# A nanobody against a bacterial histidine phosphatase family protein

The target is a histidine phosphatase family protein from an Alphaproteobacteria bacterium. The site is a patch of strands and loops, mostly near its C-terminus.

Target sequence: MIIPLKPFYFIRHGETDWNRRNLIMGSQDIPLNEVGFSQAHEASSILANEGFGVIISSPRIRAKQTAEVISKKTNKMILFEEGLAEITWGEAEGQPPDPTKSIFNDADRPPGAETFSAFQGRVVEAIRAVLLREKIPLIVSHGGVFKALTYYLGYQDLRSSNCTPYLFKPPSEFSRLWLVCPLCQKG

Starting nanobody (VHH): EVQLVESGGGLVQAGDSLRLSCTASGRIPRNSVSAWFRQAPGKEREFVSVIQWLGGATDYADSVRGRFSISADSAKNTVYLQMNSLKPEDTAVYYCAVARLRGDPDIYLEDSIDHWGQGTQVTVSS

Modelled complex:
């Protein structure tokens, strides 16, 4: 499955209390905390003059809340995409991560969790579908989604902090490498 | 400003290996890309390999894919090009380049190179 060769923006939702407590969220619908809203406001300022025309959000409340802050600042419409929801963690939801296990290893996935391969497949298809439909979107989603996407693009273990905005640039004429560019406050 | 110094070139026979190094005078930002280009006599400079410092993703020109390997050591501000199974057509001056990633969706990598090294000669005899 080939992702259309078009630029797009990506941002992981702001902090939740379960991020602060180092607890696995997965399918649990945990809202932003006060820090998370502050992060979303800061990110909205960074994104204010960027070249996206629509916001495509995961349906999880933490992503929706992040998208709403950005939408108010930028006046861009929010649409929801189910395939951008975070990887499920089954019986491990609400527990601390096990540092001896790898999200990339399907044998390490807890009971009731989707495999990384199934998760990556739905993420790539969701992003492909969005990019076929929209000219330049901002995707508001999750840390696992960022990992699955960048791993598909050839990055080994690239991680996003809460509310760091990125620009994904398609390959140039001499390289097939997608570039993953973190954005910062313009000086 | 950042200066780039290449080393490790030389004269070798076909089938040999060489390892090129490119050391930066200052810290290379993680939002940077390092690349190798080469220029054979009478030819245009051509792309060889690229690495994005953030996340370690790499790519190669088709002519070197499977034979060359690019890597980076952030502690040493150094990018390497391991060149295996060298051929006479690999003979060239090899240049290290650094580009800062730009947040503009319309500016591509080839327009972004900020710094070039002076080059190191690689000669592969039959």
């Amino acid at each position: 499955m080939i992702i259309p060769l078009k630029p797009f923006y990506f941002i992981r939702h702001g902090e939740t209390d379960w991020n602060r407590r180092n607890l696995i969220m997965g399918s649990q619908d945990i809202p932003l905390n006060e820090v998370g809203f502050s992060q979303a406001h800061e990110a909205s300022s960074i994104l204010a003059n960027e070249g996206f025309g629509v916001i495509i959000s995961s349906p999880r409340i933490r992503a929706k809340q992040t998208a709403e802050v950005i939408s108010k600042k930028t006046n861009k419409m929010i649409l929801f995409e189910e395939g951008l929801a975070e990887i499920t963690w089954g019986e491990a939801e609400g527990q601390p991560p096990d540092p001896t296990k790898s999200i990339f290893n399907d044998a390490d996935r807890p009971p009731g969790a989707e495999t990384f391969s199934a998760f990556q497949g739905r993420v790539v298809e969701a992003i492909r579908a969005v990019l076929l439909r929209e000219k330049i979107p901002l995707i508001v989603s999750h840390g696992g989604v960022f990992k699955a996407l960048t791993y598909y693009l050839g990055y080994q273990d690239l991680r996003s902090s809460n509310c760091t905005p990125y620009l994904f640039k398609p390959p140039s004429e001499f390289s097939r490498l997608w570039l993953v560019c973190p954005l910062c406050q313009k000086g | 400003e950042v200066q780039l110094v290449e080393s490790g070139g030389g004269l070798v026979q076909a089938g040999d290996s060489l390892r090129l190094s490119c050391t930066a005078s200052g810290r290379i930002p993680r939002n940077s890309v390092s690349a190798w280009f080469r220029q054979a006599p009478g030819k245009e400079r051509e792309f060889v390999s690229v690495i994005q410092w953030l996340g370690g993703a790499t790519d190669y020109a088709d002519s070197v894919r499977g034979r060359f390997s690019i890597s980076a050591d952030s502690a040493k501000n150094t990018v390497y090009l391991q060149m295996n199974s060298l051929k006479p057509e690999d003979t060239a001056v090899y240049y290290c380049a650094v580009a800062r990633l730009r947040g503009d969706p319309d500016i591509y990598l080839e327009d972004s190179i900020d710094h070039w090294g002076q080059g190191t000669q690689v000669t592969v005899s039959s």

All structures and binding effects here come from computation, and none has been measured. Numbering is sequential along each chain, with no antibody scheme. Each round alters the parent, meaning the best design so far.

## CDR2 and CDR3 across the site

What does p.Gln52Leu do to computed affinity, given that this CDR2 glutamine lies against target Tyr155 and hydrogen-bonds to it and to the target's Val180 backbone?

It lowers predicted affinity, and the variant has no reliable binding pose. Leucine's side chain cannot form those hydrogen bonds, and its shape may also suit the space poorly.

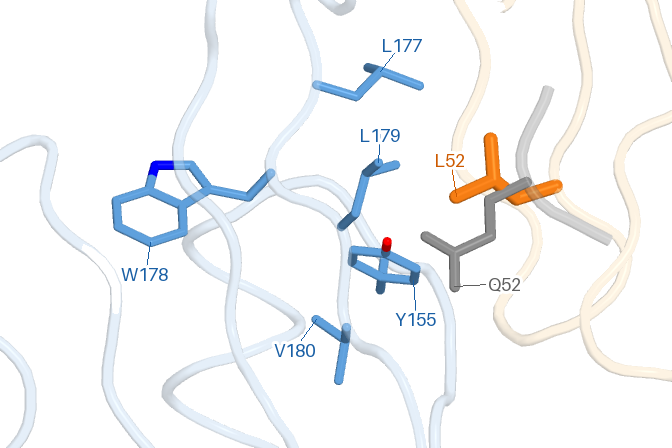
Close-up of p.Gln52Leu, with the old side chain gray, the new one orange and target residues, including Tyr155 and Val180, blue. The close-ups each come from a single predicted structure, whose polar contacts are dashed; the text goes by what most predictions agree on, which may be fewer bonds.

Would p.Arg102Val help or hurt, at a CDR3 position whose backbone hydrogen-bonds to target Lys169?

It is predicted to help, and the variant becomes the parent. Valine keeps the backbone bond, so the gain may come from removing a positive charge near the lysine.

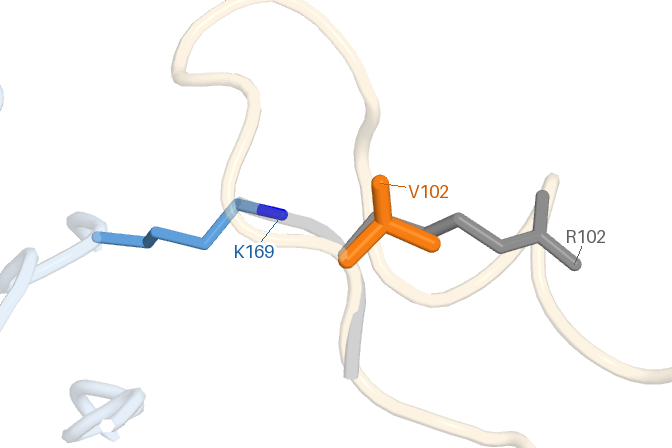
Binder p.Arg102Val beside target Lys169.

CDR2's Gly55 grazes target Tyr155, Gln156 and Leu158. Is the p.Gly55Pro variant predicted to bind better or worse than the parent?

Far worse, by prediction, with no dependable pose. Glycine permits backbone angles that proline forbids, and the loop may need that freedom or simply lack room for a side chain.

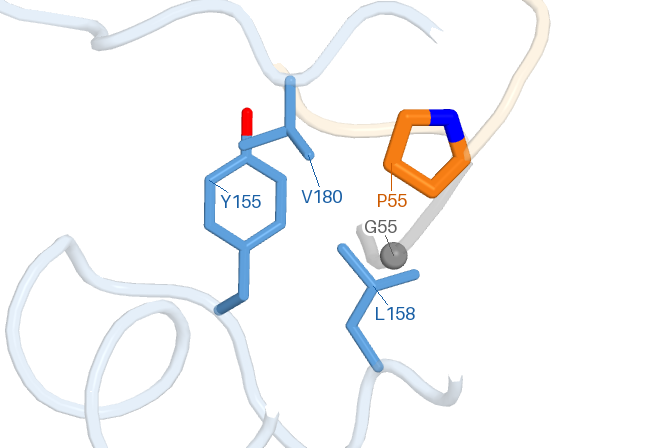
Binder p.Gly55Pro with target Tyr155, Leu158 and Val180.

Does modelled binding get worse or better with p.Ala57Val, where CDR2's alanine rests on target Tyr155?

Much worse, the prediction says, and the binder cannot be placed with confidence. A methyl group probably fits against the ring where a branched side chain does not.

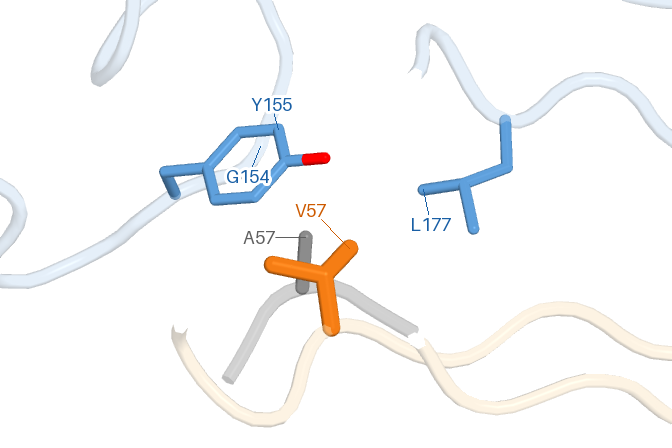
Binder p.Ala57Val with target Gly154, Tyr155 and Leu177.

CDR3's Leu101 nestles against target Leu179 and Cys181. Does p.Leu101Asn make the association less stable?

Yes, the modelled association weakens. Asparagine makes no lasting contact with the target, probably because a polar amide is a poor partner for this nonpolar strand surface.

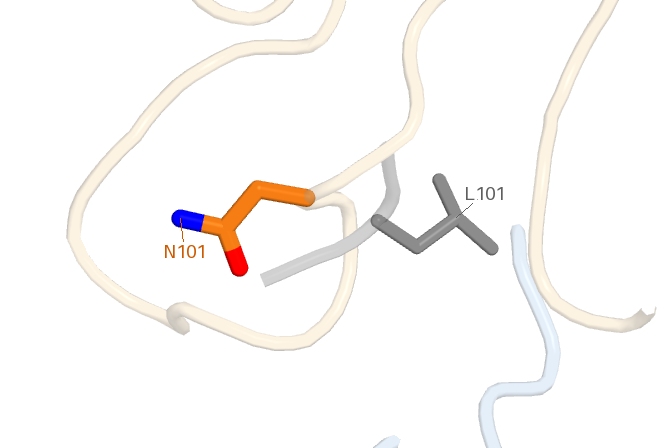
Close-up of p.Leu101Asn in the binder.

If p.Ala57Arg replaced the alanine lying against target Tyr155, would the complex be more or less stable?

Far less stable in the model, with no trustworthy pose. Arginine and valine differ greatly in chemistry but are both larger than alanine, which suggests limited space.

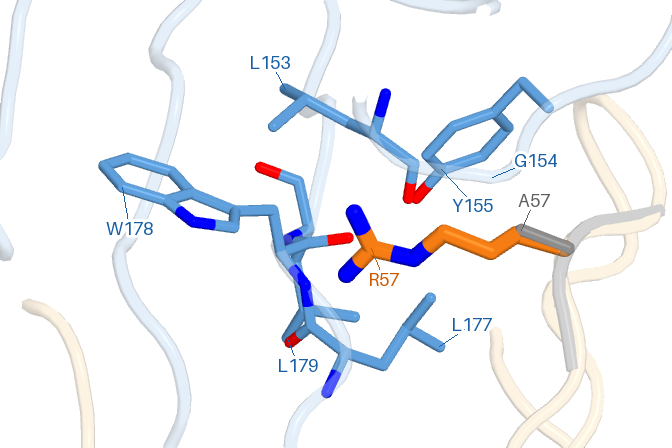
Binder p.Ala57Arg with target residues including Gly154, Tyr155 and Leu177.

What do p.Asp59Glu and p.Val102Pro together do to computed affinity? CDR2's Asp59 hydrogen-bonds to target Ser175 and the Arg176 backbone while leaning on that arginine, and the binder's Val102 backbone bonds to target Lys169.

Predicted affinity falls sharply, and no convincing pose emerges. The longer glutamate may overshoot its partners, or proline may distort CDR3; this round cannot separate the effects.

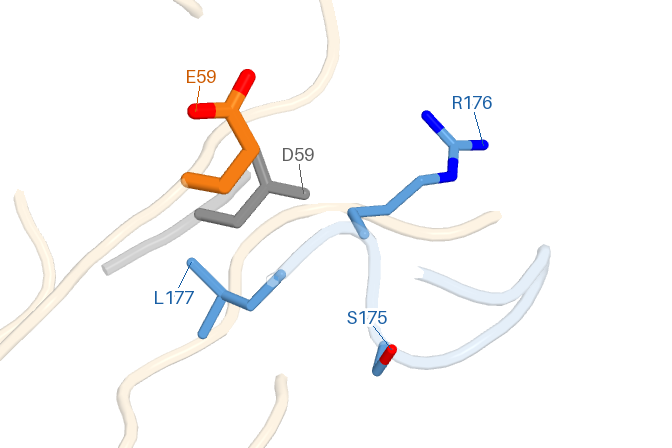
Binder p.Asp59Glu with target Ser175, Arg176 and Leu177.

## CDR3 beside the target's strands and Phe174 loop

Would p.Pro105Ile help or hurt, where CDR3's proline sits against target Pro7 and Leu167?

It is expected to hurt badly, and the binder's placement becomes uncertain. Proline's ring likely both fits this patch and holds the loop in shape.

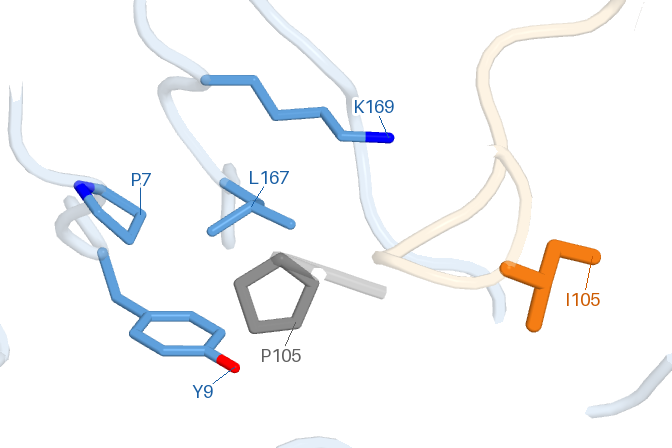
Binder p.Pro105Ile with target Pro7, Tyr9, Leu167 and Lys169.

CDR3's Glu110 touches target Phe174 and lies near the like charge of target Glu173. Would the p.Glu110Trp variant be expected to bind better or worse than the parent?

Far worse, as computed. Tryptophan still contacts Phe174, but binder Leu109 no longer does. The bulky ring may displace its neighbor, outweighing any relief of charge repulsion.

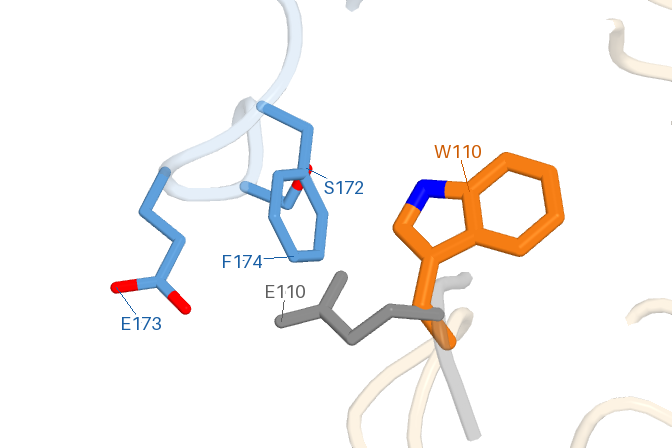
Binder p.Glu110Trp with target Ser172, Glu173 and Phe174.

Does modelled binding get worse or better with p.Leu54Ile plus p.Ile107Gly? CDR2's leucine contacts target Leu158 and Pro182, and CDR3's isoleucine makes a backbone hydrogen bond to target Lys169.

Predicted binding gets worse. Both positions keep their contacts, and binder Tyr108 gains packing against target Ser172, so the contacts do not explain the loss.

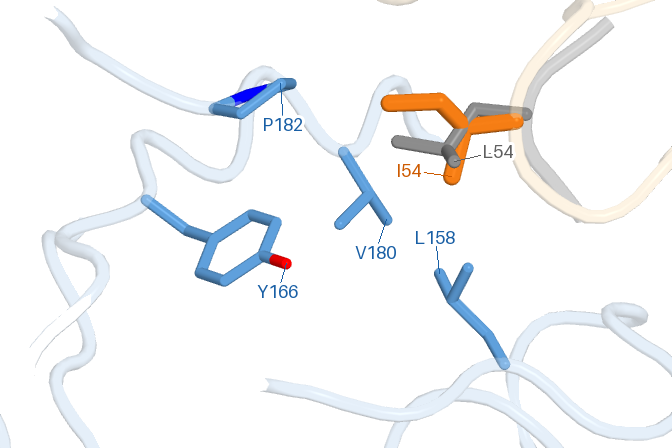
Binder p.Leu54Ile with target Leu158, Tyr166, Val180 and Pro182.

CDR3's Gly103 only brushes target Glu50, Leu167 and Leu183. Does p.Gly103Ala make the association less stable?

No, it is predicted to become more stable, and the substitution joins p.Arg102Val in the parent. Alanine settles against target Leu183, while binder Asp104 loses its backbone hydrogen bond to target Lys169. The added nonpolar contact, perhaps with a stiffer loop, seems to outweigh that loss.

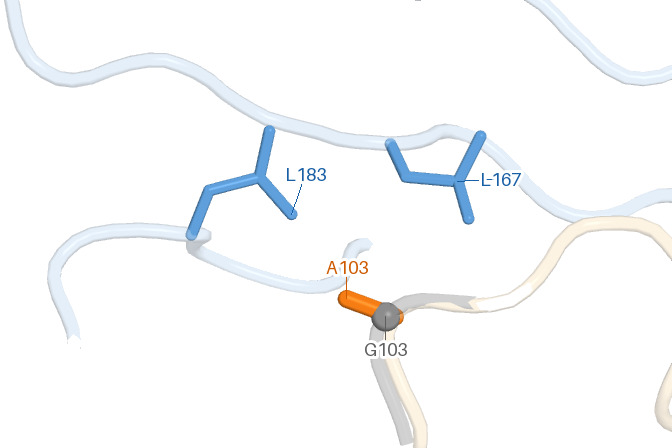
Binder p.Gly103Ala with target Leu167 and Leu183.

## Around target Tyr155, Leu179 and Lys169

If p.Gly55Leu and p.Ala57Asp went in together, would the complex be more or less stable? The glycine skims target Tyr155, Gln156 and Leu158, and the alanine rests on that tyrosine.

Much less stable, by computation, with no credible pose. Neither substitution is isolated, but both add bulk, which fits the idea that this part of CDR2 has little room.

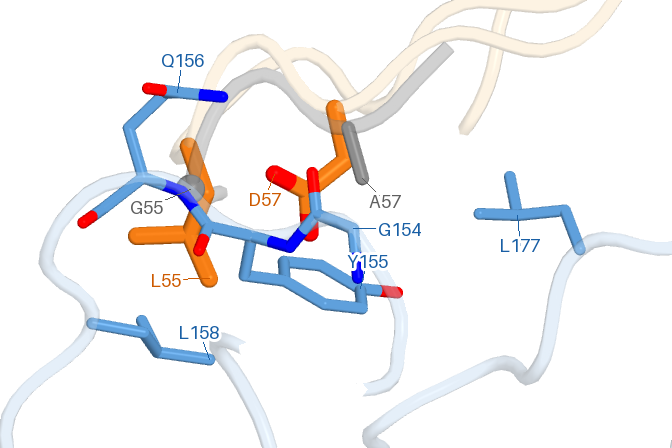
Binder p.Gly55Leu and p.Ala57Asp with target residues including Tyr155, Gln156 and Leu158.

What does p.Val33Ile do to computed affinity, where CDR1's valine only just reaches target Leu179?

Nothing meaningful; predicted affinity holds steady, and the parent keeps valine. The longer isoleucine makes fuller contact with Leu179, but this apparently adds little.

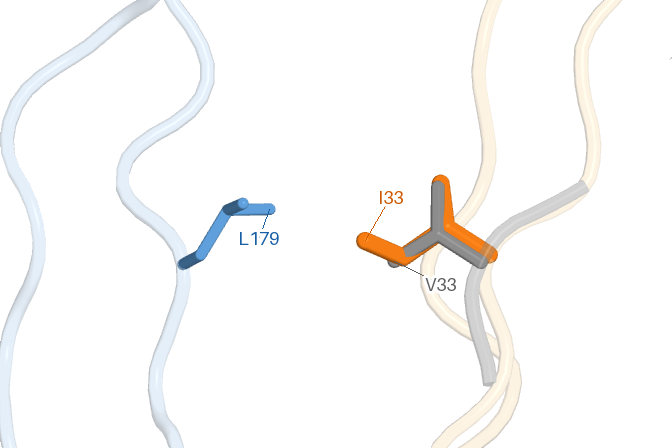
Binder p.Val33Ile beside target Leu179.

Would p.Val50Phe with p.Asp104Tyr help or hurt? CDR2's valine lies against target Leu177, and CDR3's aspartate lightly touches target Leu167 and Lys169.

The pair hurts predicted binding severely and leaves the pose unresolved. Either aromatic ring could crowd the interface.

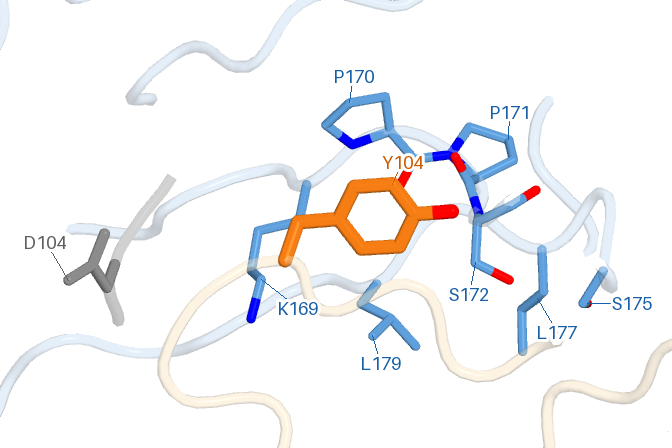
Binder p.Asp104Tyr with target residues including Lys169, Ser172 and Leu179.

Is a variant with p.Asp59Asn and p.Tyr108Leu predicted to bind better or worse than the parent? The aspartate hydrogen-bonds to target Ser175 and the Arg176 backbone, and CDR3's tyrosine now grazes target Ser172.

Far worse in the prediction, with no reliable pose. Losing a negative charge beside target Arg176 is a plausible cause, though removing the tyrosine may also matter.

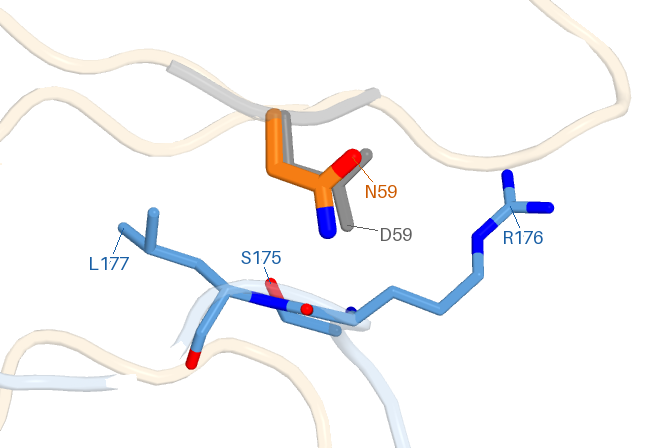
Binder p.Asp59Asn with target Ser175, Arg176 and Leu177.

Does predicted binding get worse or better with p.Gln52Val plus p.Gly56Asn? The glutamine hydrogen-bonds to target Tyr155 and the Val180 backbone, while the glycine, also in CDR2, has no consistent target contact.

Better, the model says, and both substitutions enter the parent. Valine keeps the packing against Tyr155 without the hydrogen bonds, and asparagine brushes target Gly154 and Gln156. Binder Ala57 takes over from Val50 in contacting target Leu177, and binder Leu54 loses target Pro182.

The glutamine's hydrogen bonds thus appear dispensable in this setting. Compact valine may let CDR2 settle in a way leucine does not, but the gain could equally come from the asparagine.

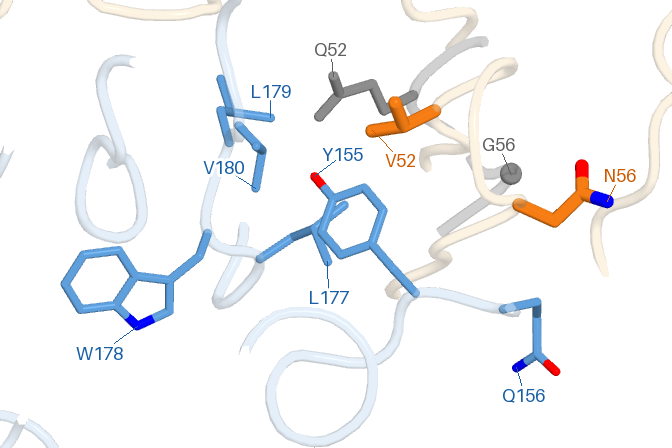
Binder p.Gln52Val and p.Gly56Asn with target residues including Tyr155, Gln156 and Val180.

If p.Pro105Ile went into this parent, whose proline still meets target Pro7 and Leu167, would the complex be more or less stable?

Less stable, as modelled, though the drop is smaller than in the earlier parent. Isoleucine trades that packing for a backbone hydrogen bond to target Lys169, while binder Val102 loses its own. Binder Phe47 leaves target Phe174 and Ser175; binder Asp59 gains packing against target Ser175 and Leu177, as does binder Arg65 against target Arg176. Such distant changes suggest that the proline helps set how the whole nanobody sits.

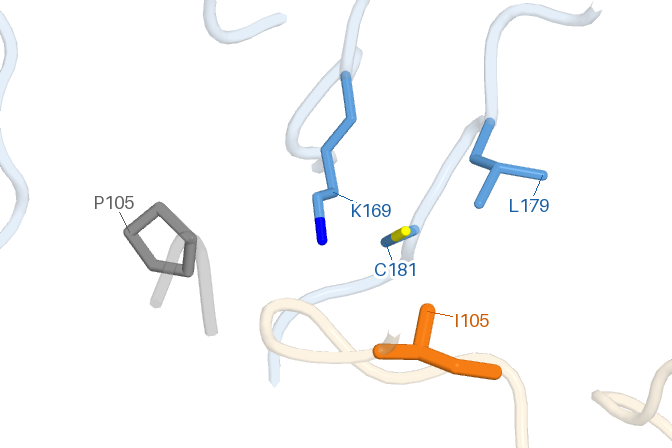
Binder p.Pro105Ile with target Lys169, Leu179 and Cys181.

## The whole interface

The best design carries p.Gln52Val, p.Gly56Asn, p.Arg102Val and p.Gly103Ala. It is predicted to bind far better than the starting nanobody, with a confidently modelled interface.

Final sequence: EVQLVESGGGLVQAGDSLRLSCTASGRIPRNSVSAWFRQAPGKEREFVSVIVWLGNATDYADSVRGRFSISADSAKNTVYLQMNSLKPEDTAVYYCAVARLVADPDIYLEDSIDHWGQGTQVTVSS

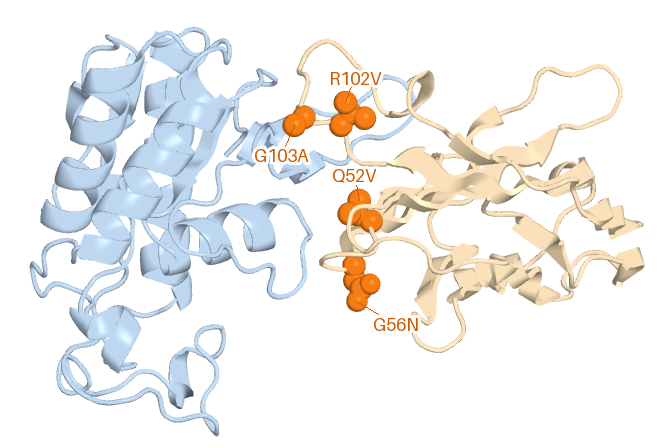
The final complex, with the target pale blue, the binder pale orange and side chains that differ from the start as orange spheres.

What does this target want from a binder?

Along the target's strands, the predictions favor nonpolar CDR3 side chains: Leu101 against target Leu179 and Cys181, Ala103 against target Leu183, and Pro105 against target Pro7 and Leu167. Target Lys169 is held by the binder's backbone at positions 102 and 107, with valine preferred to arginine at 102.

Around target Tyr155, they favor a compact CDR2, with Val52 and Asn56 as a pair, a small Ala57, and Gly55, whose backbone hydrogen-bonds to that of target Gln156. Binder Leu54 covers target Leu158.

In the model, target Phe174 is surrounded by binder Phe37, Phe47, Leu109 and Glu110. Beside it, binder Asp59 hydrogen-bonds to target Ser175 and the Arg176 backbone, and binder Asp62 forms a salt bridge with that arginine. The framework positions are untested, and Asp59 is changed only alongside other substitutions.

The predictions argue against enlarging binder positions 55 or 57, putting leucine at 52, making 101 polar, replacing Pro105, or adding large aromatics at 110 or at 50 and 104 together.